Engineering an antibody interface with ribosomal protein uL29

The target is the bacterial large ribosomal subunit protein uL29: MNAKEIRDRSDDELRKALGDLEEQLFKLRFQKSTGQIENPIKIREVRKDIARVLTVMGERQTEGSV

The starting binder is an antibody Fv: VH: QVQLQESGPGLVKPSETLSLTCTVSGGSISSSKYLWGWIRQPPGKGLEWIGSINYKGTTDYNPSLKSRVTISVDTSKNQFSLKMNSMTAADTAVYYCAREAVYESTGSRPGFYRPFDYWGQGTLVTVSS VL: QSALTQPPSVSGAPGQRVAISCTGSSAFIGRHSFVHWYQQLPRTAPKLLIYGNDKRPSGVPDRFSGSQSGTSASLVITGLQPEDEADYFCQSFDPYTDDTVFGTGTKVTVL

Structure prediction before any mutation:
Amino acid sequence: MNAKEIRDRSDDELRKALGDLEEQLFKLRFQKSTGQIENPIKIREVRKDIARVLTVMGERQTEGSV
Amino acid sequence: QVQLQESGPGLVKPSETLSLTCTVSGGSISSSKYLWGWIRQPPGKGLEWIGSINYKGTTDYNPSLKSRVTISVDTSKNQFSLKMNSMTAADTAVYYCAREAVYESTGSRPGFYRPFDYWGQGTLVTVSS
Amino acid sequence: QSALTQPPSVSGAPGQRVAISCTGSSAFIGRHSFVHWYQQLPRTAPKLLIYGNDKRPSGVPDRFSGSQSGTSASLVITGLQPEDEADYFCQSFDPYTDDTVFGTGTKVTVL
Repeated sequence: MNAKEIRDRSDDELRKALGDLEEQLFKLRFQKSTGQIENPIKIREVRKDIARVLTVMGERQTEGSV
Repeated sequence: QVQLQESGPGLVKPSETLSLTCTVSGGSISSSKYLWGWIRQPPGKGLEWIGSINYKGTTDYNPSLKSRVTISVDTSKNQFSLKMNSMTAADTAVYYCAREAVYESTGSRPGFYRPFDYWGQGTLVTVSS
Repeated sequence: QSALTQPPSVSGAPGQRVAISCTGSSAFIGRHSFVHWYQQLPRTAPKLLIYGNDKRPSGVPDRFSGSQSGTSASLVITGLQPEDEADYFCQSFDPYTDDTVFGTGTKVTVL
């Protein structure tokens, strides 16, 4: 997911995307811990996407604060 | 009931490598339900996680220690081990091995967690010349 | 330094209620965190007391309870007993890394 795709989404869409990404991350961490999957590239990519979504959400919250 | 026992030298010279072994009895280290961790506690101070390993050898390390720590597992001996390079006086501590039980949470609060449910007695490691 | 802060000490008389806070940045205590608590009696190894915010292992009395809200977690001891005099540590994960951290620790004194 690139920065343009993230910035084109509504606040509600970003909250849903964050929840979906977080659930995906927790499943990957569980699979890594239990020996089911060893894909550190996927974990890093999901964490990057979470960070991008959080950054955009933080920018909007600051912009809306008066 | 599972039991964990640390073994290794109690005295290490500065700049040398600490090597500790944890022997697991009353249960198998070869299990997808658990990870195996090392935690330390300097005298009179708090707990610091060092790292954890699963039965397939996959590791997680404390980022502040990662450059000098290696954890390994030997399932045939039901053991896991800690090596820590470049020891200093600041590394003087009681070293614990512990089991982590792995949980998956679903529903309204999805997540993943792994508390340390059984601990060894601990072994004091002193770094002194 | 620990990312999870606890008060250095709390005290209470036998039968009283004490509460121990564990506070951290939103990275360590937040909407997807699961906080665990350990009791450490003098010169012994820590023992798991509460896990998953609010769950008790078998053998832990129901006078121990845990909760988490916002960027804070709490351990509550009701009906305080002399044997509860110990150090108590919280523990959590950073949900965006694989880092595990312990709280700074709290000494409970029974008066």

The site is largely helical. It presents two phenylalanines, F26 and F30, the charged residues E22, R29, K32 and R47, and a helix end where S33 and T34 lead into a loop containing G35 and E38. Antibody residues are always marked heavy or light, with sequential numbering along each chain, and unmarked residues belong to the target. All structures and outcomes here are computed predictions, plausible but untested by experiment. Each design is compared with the reference, the best design so far, which at first is the starting Fv.

The first design combines heavy L35→I and heavy D60→R, and its predicted binding is far weaker. In the reference, heavy L35 rests against S33 and heavy D60 forms a salt bridge with K32. The variant cannot be placed reliably, but an arginine facing that lysine would plausibly turn attraction into repulsion.

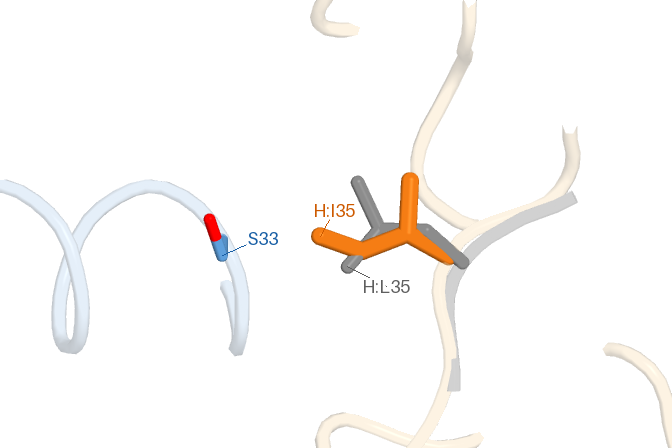
Heavy L35→I is overlaid on the reference pose beside S33, with the old side chain gray, the new one orange and the target blue. In every panel, a dashed line is a polar contact in that particular model; the text counts only contacts that most of the models share.

Heavy P110→K with light D98→R is predicted to destabilize the complex greatly. The proline only grazes F26, whereas the aspartate pairs with both R29 and K32. No dependable pose emerges, and charge reversal beside these basic residues is a likely cause.

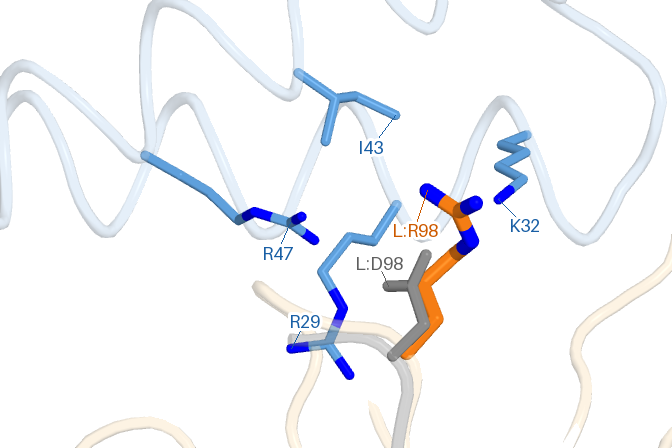
Light D98→R is overlaid on the reference pose near R29, K32 and R47.

With heavy G111→V and light H32→E, predicted affinity is lower. The glycine lies at the edge of F26, while the histidine touches F26 and hydrogen-bonds to E22. The new contacts are uncertain, but glutamate could repel E22, and valine may not fit where glycine does.

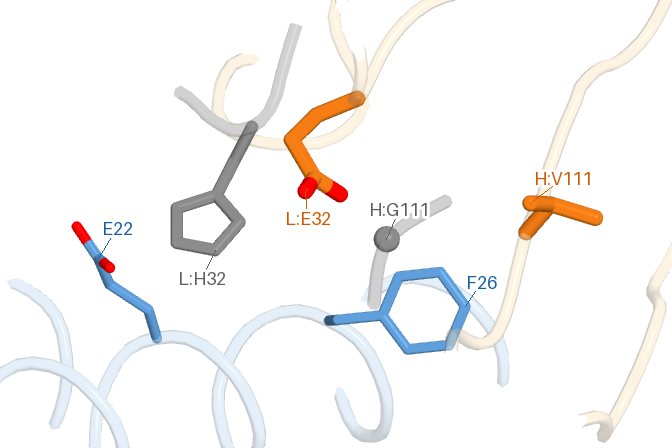
Light H32→E and heavy G111→V appear with E22 and F26.

Pairing heavy L35→N with heavy K56→G weakens predicted binding. The leucine contacts S33, and the lysine lies against G35 and hydrogen-bonds to its backbone. The model settles on no trustworthy arrangement, though removing the lysine side chain probably loosens the hold on the loop.

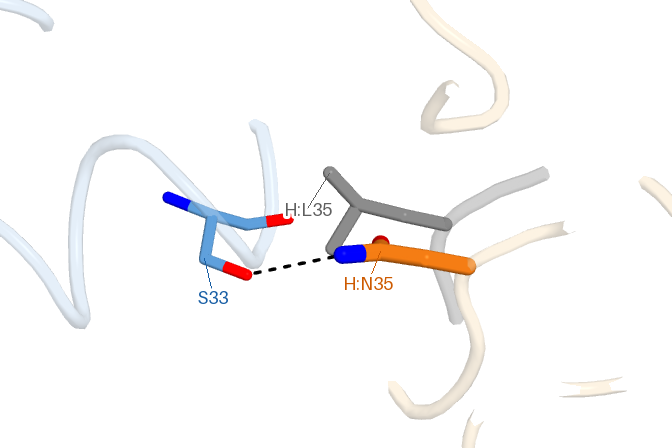
Heavy L35→N is shown beside S33.

Heavy E104→L together with light F93→Y is predicted to stabilize the complex. The glutamate touches F30 alone, but leucine reaches both F26 and F30, suggesting that a nonpolar side chain suits this aromatic patch. Light Y93, like its predecessor, only brushes R29. Nearby, heavy F112 gains contact with F26, while heavy R114 loses a hydrogen bond to S33. Both replacements enter the reference, their separate contributions unknown.

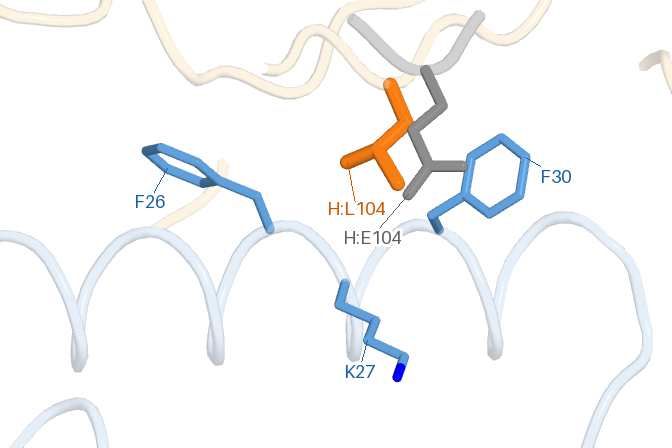
Heavy E104→L appears with F26, K27 and F30.

Heavy F112→I and light Y96→K leave predicted affinity about the same. Isoleucine keeps the contacts with F26, R29 and F30 but not S33. Lysine gives up the tyrosine's contacts with E22, L25 and I50, yet preserves the backbone hydrogen bonds to R29 and R47. Heavy R114 regains its bond to S33, perhaps compensating. The reference is unchanged.

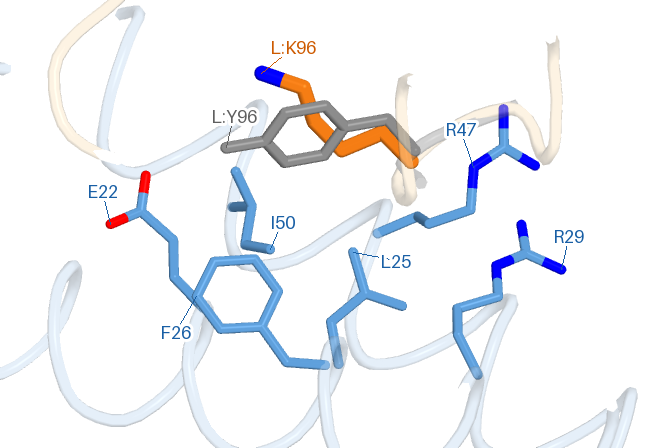
Light Y96→K is shown among E22, L25, R29, R47 and I50.

For heavy Y55→V with heavy L104→W, predicted binding is much weaker. Valine loses the tyrosine's faint contact with T34, and heavy S32 also parts from T34. Tryptophan retains F26 and F30 and adds K27, so touching more residues is no guarantee of improvement. Its bulk may shift the neighboring loops.

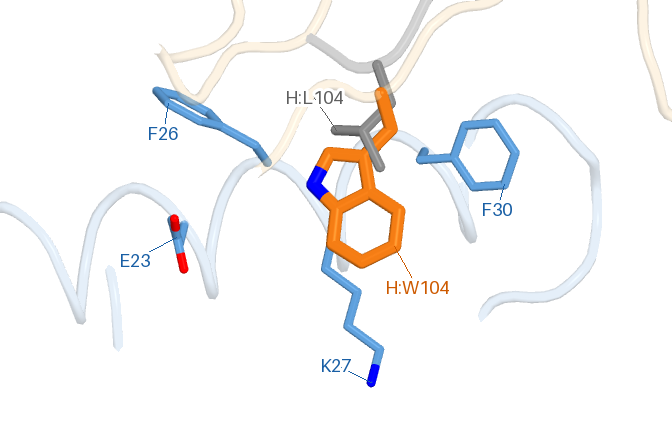
Heavy L104→W appears with E23, F26, K27 and F30.

Light R31→T plus light Y96→D lowers predicted affinity. Aspartate forms salt bridges with R29 and R47, but the arginine's salt bridge to E22 disappears, as do the tyrosine's contacts with E22, L25 and I50. Heavy L104 also loses F26. The new charge pairs apparently fail to repay these losses.

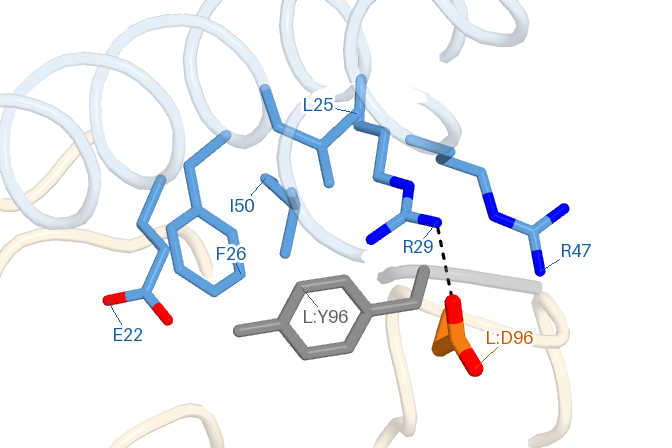
Light Y96→D is shown near E22, R29, R47 and I50.

Light D94→N and light P95→F give stronger predicted binding. Light position 94 has no persistent target contact before or after. Phenylalanine keeps the proline's contact with F26 and its backbone hydrogen bond to R29, and extends over E22 and L25. This broader coverage of the helix may explain the gain, although contacts also shift elsewhere and neither replacement is tested alone. This design becomes the reference.

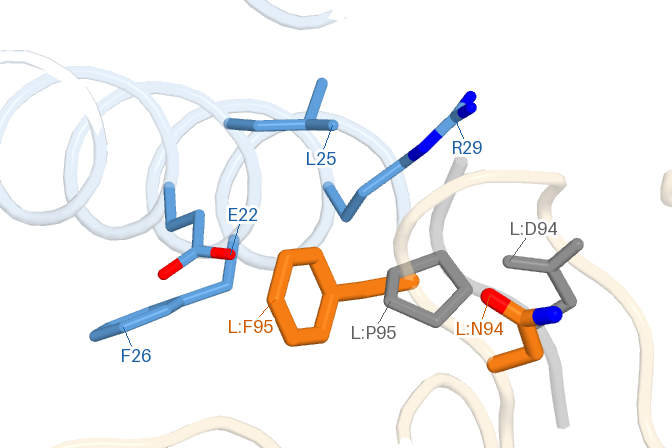
Light P95→F and light D94→N appear with E22, L25, F26 and R29.

Combining heavy L104→F with heavy P110→D is predicted to destabilize the complex severely. Phenylalanine touches the same two rings as leucine. Aspartate still meets F26, as proline does, but brings a negative charge close to E23. Repulsion there, extra aromatic bulk, or both could be responsible.

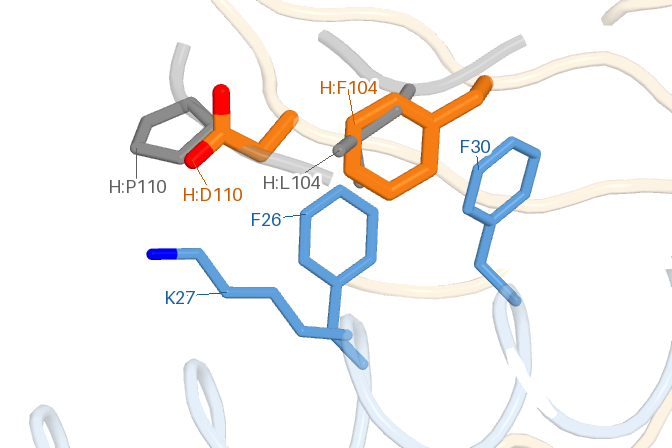
Heavy L104→F and heavy P110→D are shown with F26, K27 and F30.

With heavy T58→R and heavy V102→F, predicted affinity is far lower. The threonine sits against K32 and hydrogen-bonds to E38, and the valine fits against F30 and T34. The variant's pose is unresolved, but both new side chains are much larger and may crowd the helix end.

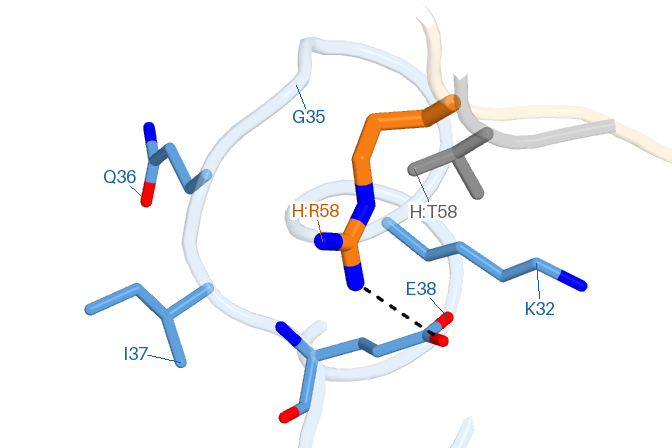
Heavy T58→R appears beside K32 and the loop from G35 to E38.

Heavy L104→Q with light F95→S makes predicted binding weaker. Glutamine keeps F30 but loses F26, while serine keeps F26 and the backbone bond to R29 but loses E22 and L25. The result supports the idea that nonpolar coverage matters at one or both positions.

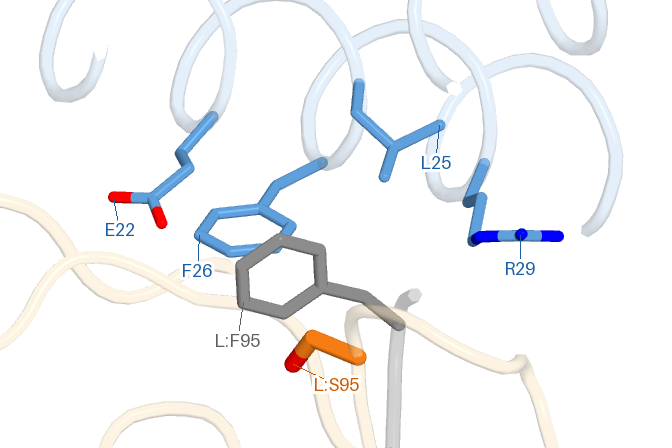
Light F95→S is shown with E22, L25, F26 and R29.

Heavy N54→H and heavy V102→Y sharply reduce predicted affinity. The asparagine hydrogen-bonds to the backbone of K32 and S33, and the valine contacts F30 and T34. No reliable pose is available. Hydrogen bonds demand precise geometry, which histidine may not reproduce, and tyrosine may be too large.

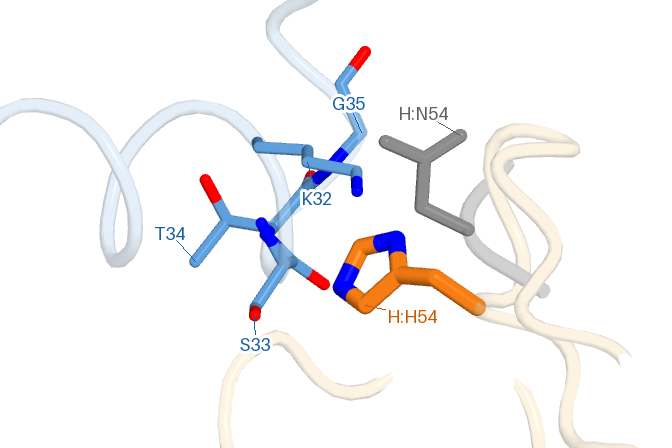
Heavy N54→H appears with K32, S33, T34 and G35.

For heavy N54→M with light Y96→L, predicted binding is far weaker. Methionine touches G35 but cannot donate the asparagine's hydrogen bonds to K32 and S33. Leucine contacts L25 and keeps the backbone bond to R29, but loses E22, R47 and I50. Since an earlier design tolerates losing this tyrosine, suspicion falls more on the heavy replacement.

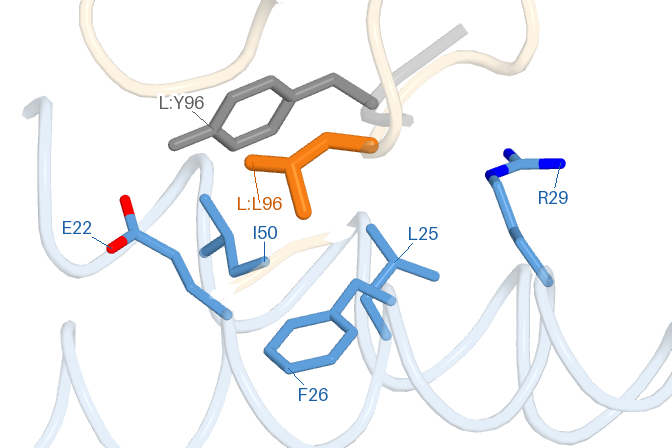
Light Y96→L is shown among E22, L25, R29 and I50.

Heavy V102→Y paired with light D98→G is predicted to destabilize the complex. Tyrosine adds S33 to the valine's contacts, but glycine forfeits the salt bridges to R29 and K32. Heavy S32 also loses T34, and heavy T58 its bond to E38. Lost charge pairing and displacement by the larger ring are both plausible causes.

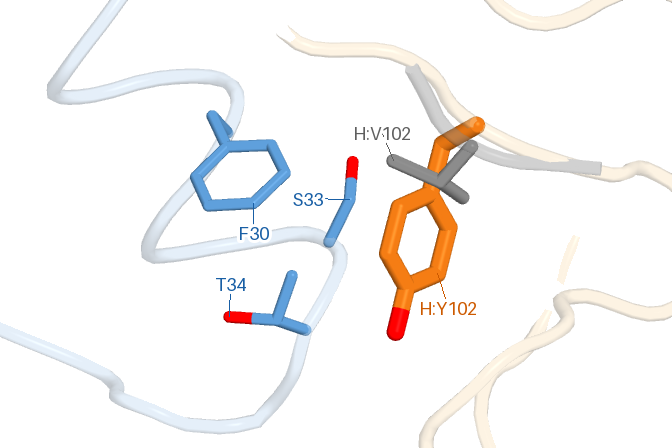
Heavy V102→Y appears with F30, S33 and T34.

With light R31→V and light T97→I, predicted affinity is higher. In the current reference the arginine no longer holds any steady contact, and valine makes none either. Isoleucine, like threonine, merely skims R29 and R47. The contacts do not explain the gain. Both replacements are kept.

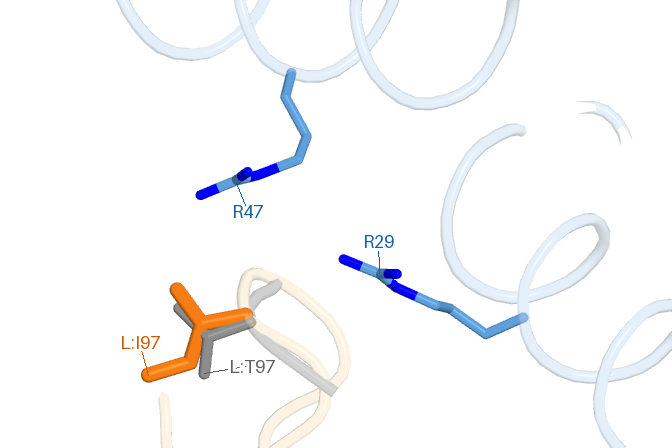
Light T97→I is shown near R29 and R47.

The best design overall thus carries heavy E104→L, light R31→V, light F93→Y, light D94→N, light P95→F and light T97→I. Its predicted binding is far stronger than that of the starting Fv, and its interface is modelled with confidence.

Its sequence is: VH: QVQLQESGPGLVKPSETLSLTCTVSGGSISSSKYLWGWIRQPPGKGLEWIGSINYKGTTDYNPSLKSRVTISVDTSKNQFSLKMNSMTAADTAVYYCAREAVYLSTGSRPGFYRPFDYWGQGTLVTVSS VL: QSALTQPPSVSGAPGQRVAISCTGSSAFIGVHSFVHWYQQLPRTAPKLLIYGNDKRPSGVPDRFSGSQSGTSASLVITGLQPEDEADYFCQSYNFYIDDTVFGTGTKVTVL

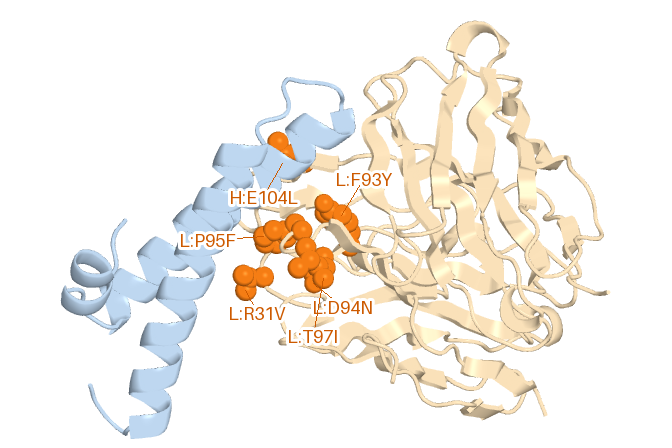
The whole complex has the target in pale blue, the binder in pale orange and the replaced side chains as orange spheres.

Against this target, the predictions favor nonpolar coverage of the helix face, flanked by polar anchors. Heavy V102, heavy L104, heavy F112 and light F95 cover the surface formed by L25, F26 and F30. A compact side chain appears best at heavy 102, a medium aliphatic one at heavy 104 and an aromatic ring at light 95. Light D98 supplies negative charge to R29 and K32, and light Y96 makes backbone bonds to R29 and R47. Heavy N54, heavy K56 and heavy T58 provide hydrogen bonds to the helix end and loop.

Because every design changes two residues, these preferences remain inferences. The predictions favor keeping those anchors while avoiding positive charge opposite R29 and K32, negative charge beside E22 and E23, and bulky rings at heavy 102 and heavy 104.